Refining an antibody Fv against the Tn916 excisionase

The starting design was an antibody Fv modelled against the excisionase of transposon Tn916, from Eubacteriales. All structures and outcomes described here were predicted by computer, and none has been tested in the laboratory.

Target sequence: MTYPKKVMSLKELAEYTGLPKKYFIEAYRSQDNNFAWKMNPGASNSKIMFDTEEFDAWRLRKLKAEVSAMRRRGCGVA

Starting design: VH: EVQLVESGGGLVQPKGSLKLSCAASGFTFSDYTMNWVRQAPGKGLEWVARIFSKKFGYVTYYADSVKDRFTISRDDSQSMLYLQMNNLKTEDTAMYYCVRYSYAYWGQGTSVTVSS VL: DIQMTQSPASLSASVGETVTITCRASGNINGFLAWFQQKQGKSPQLLVYNALFLADGVPSRFSGSGSGTQYSLKINSLQPEDFGSYYCQHHSPSYTTFGGGTKLEIK

This is the structural model for those sequences.
Amino acid sequence: MTYPKKVMSLKELAEYTGLPKKYFIEAYRSQDNNFAWKMNPGASNSKIMFDTEEFDAWRLRKLKAEVSAMRRRGCGVA
Amino acid sequence: EVQLVESGGGLVQPKGSLKLSCAASGFTFSDYTMNWVRQAPGKGLEWVARIFSKKFGYVTYYADSVKDRFTISRDDSQSMLYLQMNNLKTEDTAMYYCVRYSYAYWGQGTSVTVSS
Amino acid sequence: DIQMTQSPASLSASVGETVTITCRASGNINGFLAWFQQKQGKSPQLLVYNALFLADGVPSRFSGSGSGTQYSLKINSLQPEDFGSYYCQHHSPSYTTFGGGTKLEIK
């Protein structure tokens, strides 16, 4: 997917990708998050911002990891 | 509770016009991209049009099959989505659904029949 | 635009069986794929988003998988309420494409 900006808010990114806001909240909270941060860390209602390239790389890594795990479970060694 | 209620469907002759409406409630309508999706009787789902929120400048997109005949629009102050359908063809006969992005929320649909 | 080829077009199976429905994209969609269930006379219901994730309230007997151009929906231990039509869907910012659908009939 080609993103219109290098940095996008959670709301912008959810709307653009068509993915639920819940997915991005969980991505921000992940232990391997290297792509998302609060714009104003001290503010209770700060926007959550995403580096779109790093987020997409993280998303694809998670997808590939699950496909590999399913192959080990479902069809033996290949 | 998120609700989407379509209206404005009916019987129309070829080359006629019809305007569909979708009343939205239970969420901040102005924050969401909205879509129309249709389904011809006994057939599959077909995406028709999309309108982005104000954050993305209300940009619109259309399926090739309806481009230049259909116009999607929204009124954020009234939480309404619209589909103006012009120069209607028999292949436009379908149930029309109002759909909020992430696609988890669909209305019940409004039926459009284009027949001579 | 990306085209989605869904197979099979129809499928008959017994309660308790496991079934798999597939979608092939005409190009790499990088997991931007969803699955929908539509029972007769009803609006579609989201089952899976981002290829892998179950939507809220969807039973764990449903699972999505795939990457690149090949994706599947698996239904383990088929139940009577699972019959109906299933559609894959690819979302792009400028368009959305559905597969042709699979009608699942319970024997």

Residues are numbered sequentially along each chain, without a standard antibody scheme. The heavy chain gathered around target Glu15: heavy-chain Thr33 and Ser53 hydrogen-bonded to it through both backbone and side chain, heavy-chain Lys55 formed a salt bridge with it, and heavy-chain Phe52, Phe56 and Tyr101 rested against it. Nearby, heavy-chain Asp31 paired with target Lys11.

The light chain covered a broader surface. Light-chain Phe32 lay against target Met1, Thr17 and Arg59, light-chain Leu52 met the target helix bearing Leu63 and Glu66, and light-chain Asp56 formed a salt bridge with target Lys22.

1. Heavy-chain F52Y+K55S left predicted binding essentially unchanged. The phenylalanine had rested on target Glu15 and Tyr16, which the tyrosine only grazed. The short serine gave up the lysine's salt bridge to target Glu15 and its contact with Glu12. The contacts did not explain why these losses cost so little, and the starting design was kept.

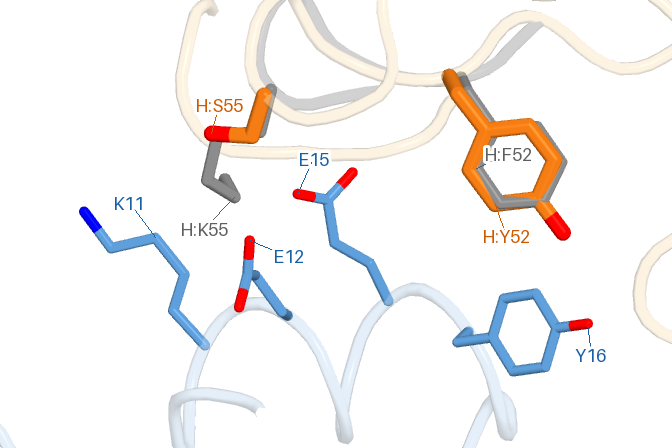
Heavy-chain F52Y+K55S beside target Lys11, Glu12, Glu15 and Tyr16, with old side chains in gray, new ones in orange and target residues in blue. Dashes in these pictures mark polar contacts in a single prediction; the discussion ignores those that don't recur across predictions.

2. With heavy-chain Y32M+K55N and light-chain G31P, the design was predicted to bind worse. Methionine lacked the hydroxyl of the tyrosine, which had hydrogen-bonded to target Lys21, and asparagine reduced the salt bridge with target Glu15 to a hydrogen bond. The proline gained contact with target Leu63. The polar losses may have outweighed that gain, although the first trial had shown that the lysine could be spared.

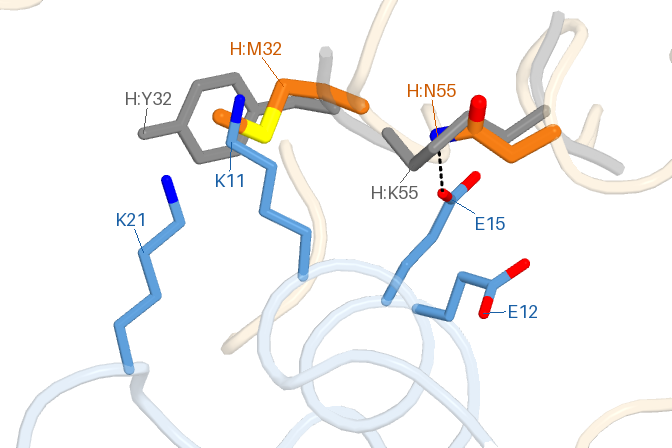
Heavy-chain Y32M+K55N with target Lys11, Glu12, Glu15 and Lys21.

3. Heavy-chain Y101H+S102E made no clear difference to predicted binding. Histidine preserved the tyrosine's contacts with target Glu15 and Gly18 but not Ala14, while glutamate kept the serine's contact with target Pro20 but not Leu19. The loop appeared to tolerate these changes, but they were not carried forward.

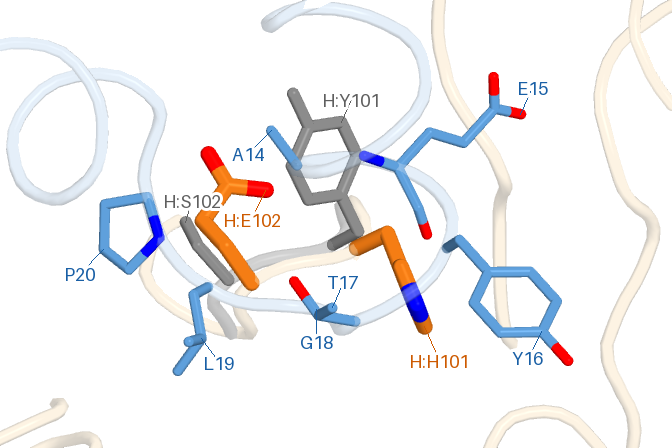
Heavy-chain Y101H+S102E along the target stretch from Ala14 to Pro20.

4. After heavy-chain D31E and light-chain N30S+Y49R, predicted binding was much weaker. Glutamate had the aspartate's charge but lost its salt bridge to target Lys11, suggesting that length mattered too. Arginine only brushed target Pro20, where the tyrosine ring had covered both Pro20 and Tyr23. The serine retained the backbone hydrogen bond to target Arg59 and the contact with Leu60, making it the least likely cause.

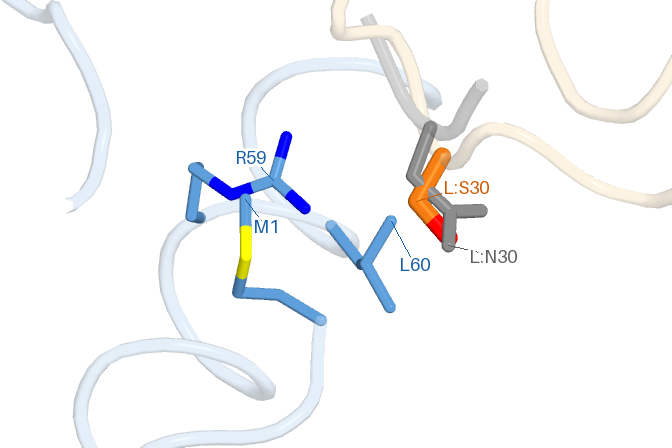
Light-chain N30S near target Met1, Arg59 and Leu60.

5. Light-chain T96L was predicted to strengthen binding, and this became the best design so far. Neither threonine nor leucine made steady contact with the target, so the effect was presumably indirect, perhaps through the more hydrophobic side chain settling the neighbouring loops. Heavy-chain Tyr103 came to rest on target Pro20, while heavy-chain Tyr101 drew away from target Ala14 and light-chain Tyr49 from target Tyr23.

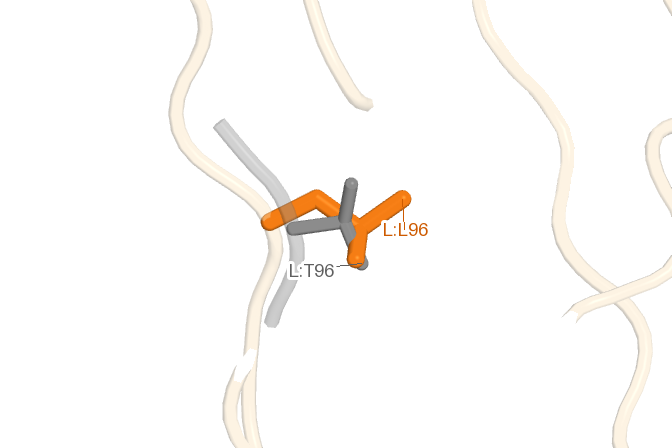
Light-chain T96L, with no target residue close enough to be drawn.

6. Heavy-chain Y32E+S53N greatly reduced predicted binding. The tyrosine had by now only skimmed target Glu15 and Lys21, and glutamate made no lasting contact. Asparagine still hydrogen-bonded to target Glu15 but lost the serine's backbone bond, and heavy-chain Thr33 lost its hold on the same residue. A bulkier side chain and an added negative charge may have disturbed the pocket around this carboxylate.

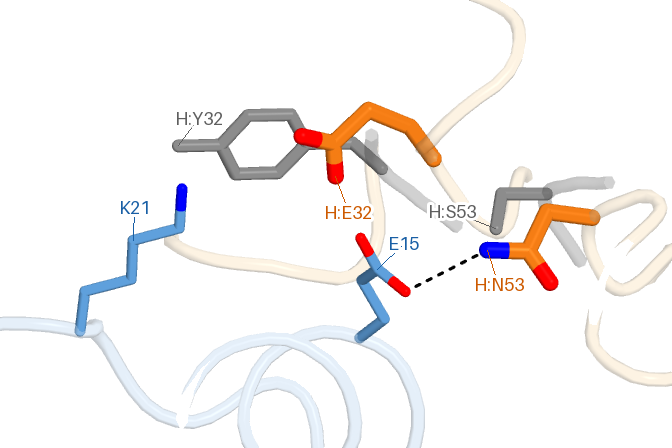
Heavy-chain Y32E+S53N with target Glu15 and Lys21.

7. Heavy-chain D31R alone was predicted to weaken binding sharply. The salt bridge to target Lys11 gave way to a close approach between positive charges, and heavy-chain Thr33 and Phe52 no longer pressed against target Glu15. Repulsion was a likely contributor. Together with the bridge lost by glutamate in trial 4, this suggested that the position suited a short acidic side chain.

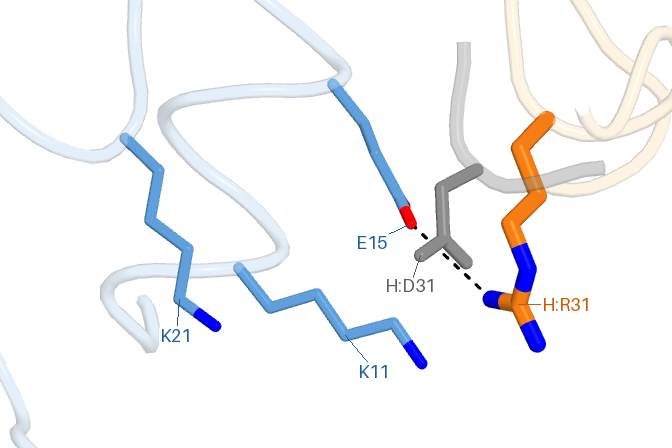
Heavy-chain D31R beside target Lys11, Glu15 and Lys21.

8. The design carrying heavy-chain F52I and light-chain L52A+D56N was predicted to bind far worse. The substitutions removed a ring from target Glu15 and Tyr16, shortened the side chain lying on target Leu63 and Glu66, and neutralized the partner of target Lys22. The Fv could not be placed reliably on the target, so there were no new contacts to interpret.

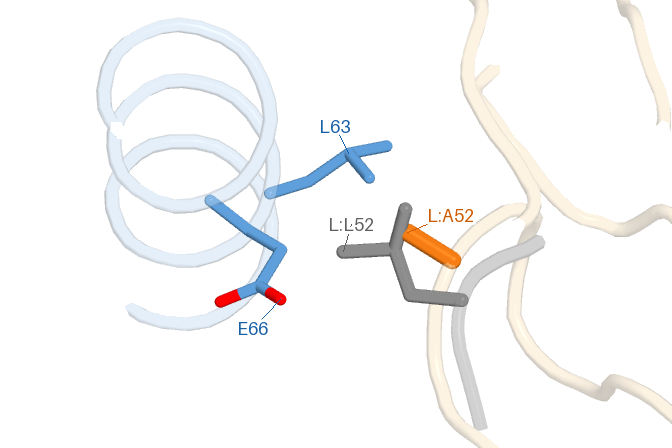
Light-chain L52A with target Leu63 and Glu66.

9. Predicted binding was much weaker with light-chain G31E+P93E. The glutamate replacing glycine reached target Leu63, but the one replacing proline abandoned target Met1 and Tyr16. Heavy-chain Phe52 also slipped off target Glu15, and heavy-chain Tyr103 off target Pro20. A rigid, nonpolar proline plausibly suited the methionine and tyrosine surface better than a flexible acid did.

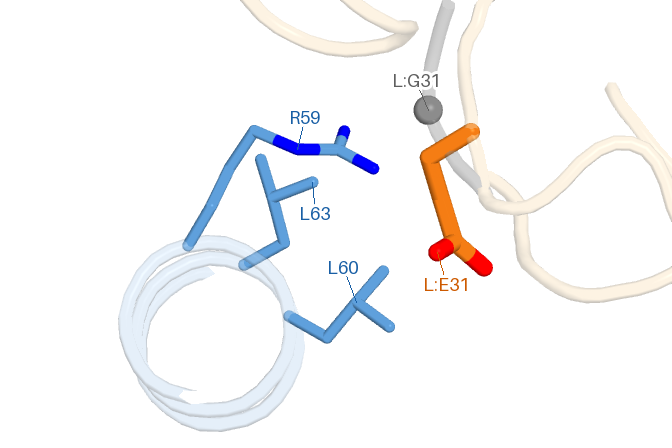
Light-chain G31E near target Arg59, Leu60 and Leu63.

10. Heavy-chain F52L+K55S+Y103F brought a large reduction in predicted binding. Leucine scarcely reached target Glu15 and left Tyr16, serine lost the lysine's contacts with target Glu12 and Glu15, and phenylalanine lost the tyrosine's contact with target Pro20. Because K55S had been tolerated in trial 1, the other substitutions, or the combination, were the likelier cause.

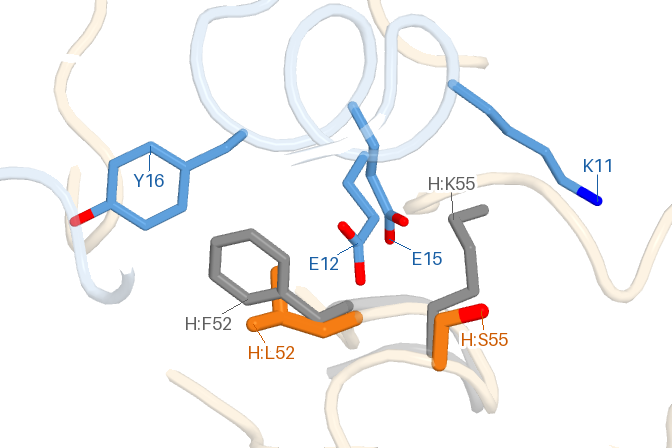
Heavy-chain F52L+K55S with target Lys11, Glu12, Glu15 and Tyr16.

11. With heavy-chain Y32A+F52W, predicted binding was weaker. Alanine replaced a tyrosine that was only lightly engaged, and tryptophan kept the contacts with target Glu15 and Tyr16. However, target Glu15 lost its backbone hydrogen bond from heavy-chain Ser53 and its salt bridge with heavy-chain Lys55. The larger ring may have displaced its neighbours while preserving its own contacts.

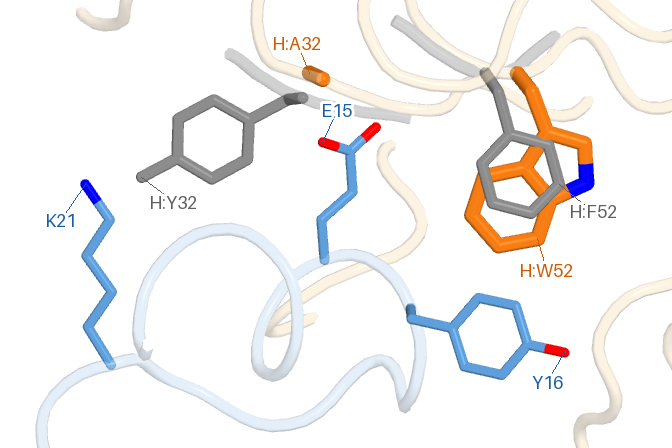
Heavy-chain Y32A+F52W beside target Glu15, Tyr16 and Lys21.

12. Light-chain F32E+D56E was predicted to weaken binding greatly. In place of the ring lying on target Met1, Thr17 and Arg59, glutamate gained a salt bridge to Arg59 and a hydrogen bond to the Met1 backbone, but sat close to the like charge of target Asp56. Lengthening light-chain Asp56 broke its salt bridge with target Lys22. The new polar bonds apparently could not repay these costs.

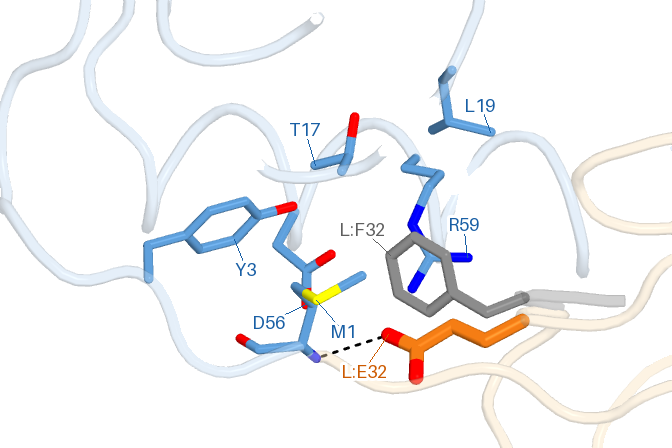
Light-chain F32E among target Met1, Thr17, Asp56 and Arg59.

13. Combining heavy-chain S53T with light-chain F32L made predicted binding much weaker. Threonine lost the serine's hydrogen bonds to target Glu15, and those from heavy-chain Thr33 to the carboxylate went too. Leucine held on to target Met1 and Arg59 but not Thr17. As in trial 6, enlarging heavy-chain Ser53 coincided with a disrupted pocket, suggesting that there was little spare room.

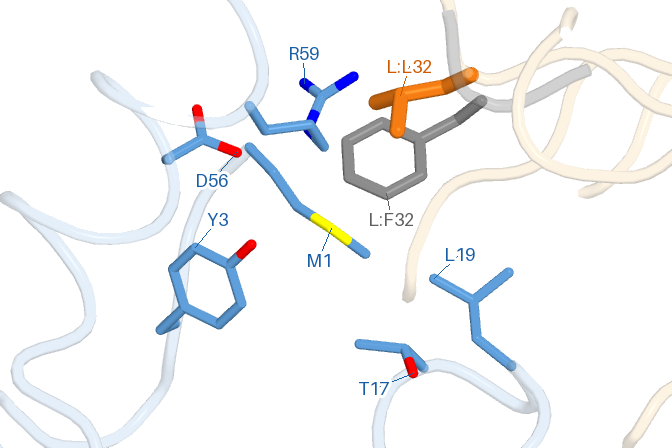
Light-chain F32L among target Met1, Thr17, Leu19 and Arg59.

14. Heavy-chain T33A+F52Y improved predicted binding, and both substitutions joined light-chain T96L in the best design so far. Alanine gave up the threonine's side-chain hydrogen bond to target Glu15 but kept the backbone bond and close contact. Tyrosine lay against target Glu15, though no longer Tyr16, and heavy-chain Asp31 and Lys55 settled against target Lys11. The smaller alanine may have allowed a closer fit, but neither substitution was tried alone.

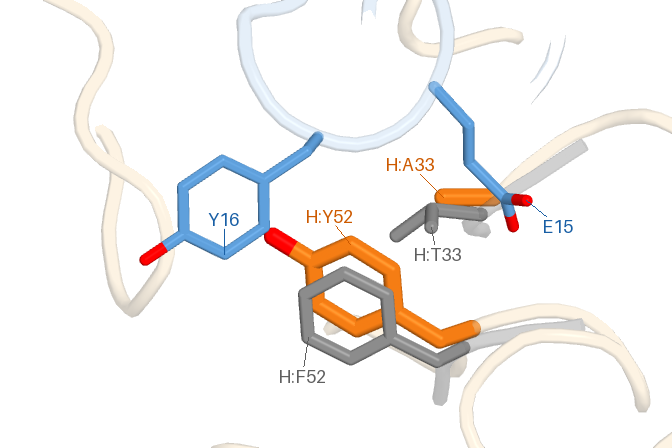
Heavy-chain T33A+F52Y with target Glu15 and Tyr16.

15. With heavy-chain Y101V and light-chain N50G+L52I, the design was predicted to bind better, and all three were carried forward. Valine kept the tyrosine's contact with target Glu15 but not Thr17 or Gly18, and glycine surrendered the asparagine's hydrogen bonds to target Tyr23 and Arg59. Isoleucine added target Met70 to the leucine's contacts with Leu63 and Glu66. Hydrogen bonds re-formed from heavy-chain Tyr32 to target Lys21 and from light-chain His91 to the backbone of target Tyr16. Broader hydrophobic contact with the helix may have helped, though with so much also lost, the contacts explained the result only partly.

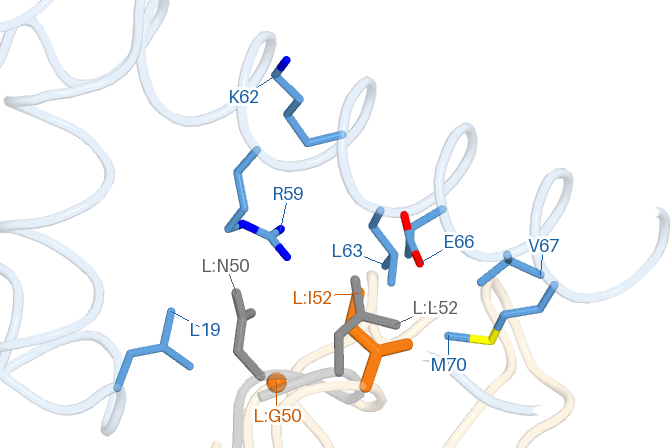
Light-chain N50G+L52I near target Leu19, Arg59, Leu63, Glu66 and Met70.

16. Predicted binding was about the same after light-chain N30D+Y49W, and the pair was not retained. Aspartate reproduced the asparagine's backbone hydrogen bond to target Arg59 and its contact with Leu60. Tryptophan spread across target Leu19, Pro20, Lys22 and Tyr23, where tyrosine had met only Pro20, while heavy-chain Val101 came off target Glu15. Covering more surface at one position did not by itself yield a predicted gain.

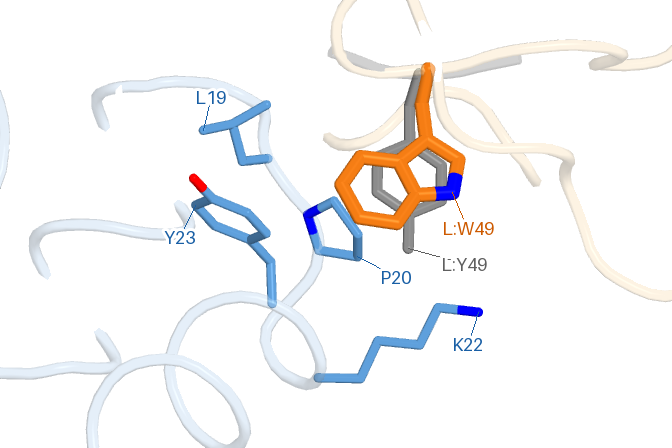
Light-chain Y49W beside target Leu19, Pro20, Lys22 and Tyr23.

17. Light-chain Y49L+L54F reduced predicted binding. The new leucine touched target Pro20 as the tyrosine had, and light-chain position 54 stayed off the target. The changes lay elsewhere: light-chain Phe53 gained contact with target Pro20, Lys22 and Glu26, while light-chain His91 lost its grip on target Tyr16, Thr17 and Gly18. The light chain may have shifted toward the edge of the site at the expense of its centre.

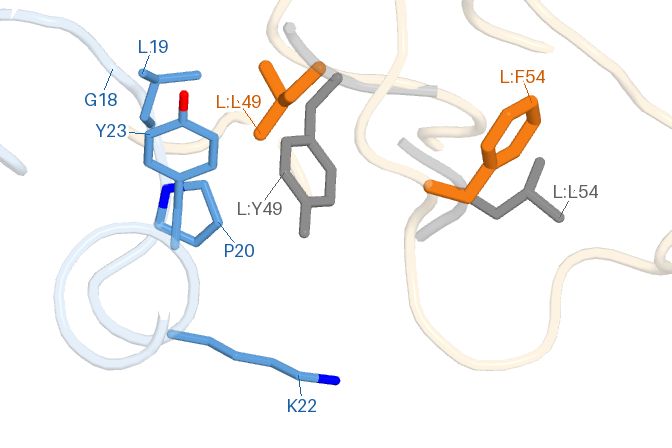
Light-chain Y49L+L54F with target Gly18, Leu19, Pro20, Lys22 and Tyr23.

18. Heavy-chain F56L with light-chain I52E was predicted to weaken binding. Leucine still met target Glu12 and Glu15 but lacked the ring's reach to Met8 and Tyr16. Glutamate lost the isoleucine's fit against the target helix and placed a negative charge near target Glu66. Both lost hydrophobic contact and repulsion could have contributed.

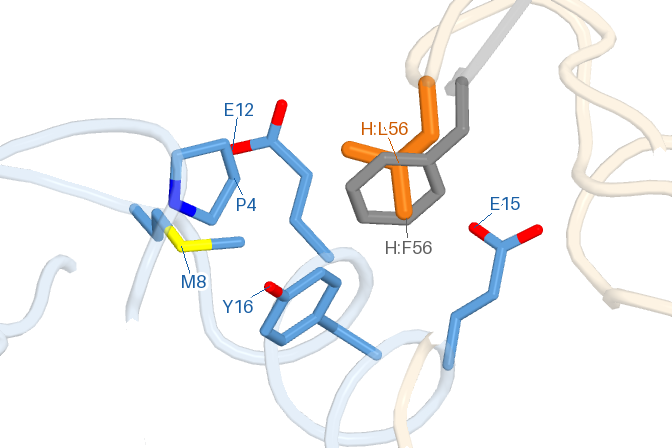
Heavy-chain F56L near target Pro4, Met8, Glu12, Glu15 and Tyr16.

The best design overall came from trial 15 and carried heavy-chain T33A+F52Y+Y101V and light-chain N50G+L52I+T96L. It was predicted to bind far better than the starting design, and its interface was modelled with confidence.

Final design: VH: EVQLVESGGGLVQPKGSLKLSCAASGFTFSDYAMNWVRQAPGKGLEWVARIYSKKFGYVTYYADSVKDRFTISRDDSQSMLYLQMNNLKTEDTAMYYCVRVSYAYWGQGTSVTVSS VL: DIQMTQSPASLSASVGETVTITCRASGNINGFLAWFQQKQGKSPQLLVYGAIFLADGVPSRFSGSGSGTQYSLKINSLQPEDFGSYYCQHHSPSYLTFGGGTKLEIK

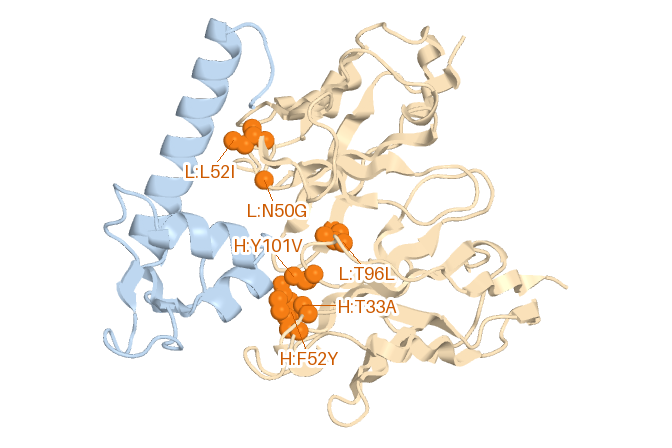
The whole final complex, with the target in pale blue, the binder in pale orange and side chains that differ from the start as orange spheres.

The predictions favored a closely fitted pocket for target Glu15, with backbone hydrogen bonds from heavy-chain positions 33 and 53. Alanine sufficed at the first, while the second appeared to need serine. Phenylalanine or tyrosine suited heavy-chain position 52, and heavy-chain Phe56 extended the contact to target Met8 and Tyr16. Aspartates at heavy-chain position 31 and light-chain position 56 paired with target Lys11 and Lys22, respectively, whereas the salt bridge from heavy-chain Lys55 seemed less essential.

On the light chain, the predictions favored nonpolar surfaces: Phe32 against target Met1 and Arg59, Pro93 against target Met1 and Tyr16, and Ile52 along target Leu63, Glu66 and Met70. Light-chain His91 held the target backbone from Tyr16 to Gly18, and light-chain Leu96 helped without steady target contact.

The clearest thing to avoid was arginine facing target Lys11. Designs also fared worse in the predictions when they lengthened either aspartate, enlarged heavy-chain Ser53, put an aliphatic residue or tryptophan at heavy-chain position 52, or introduced acids beside target Asp56 or Glu66. Those substitutions were all made in combination with others, so their individual costs remain inferences.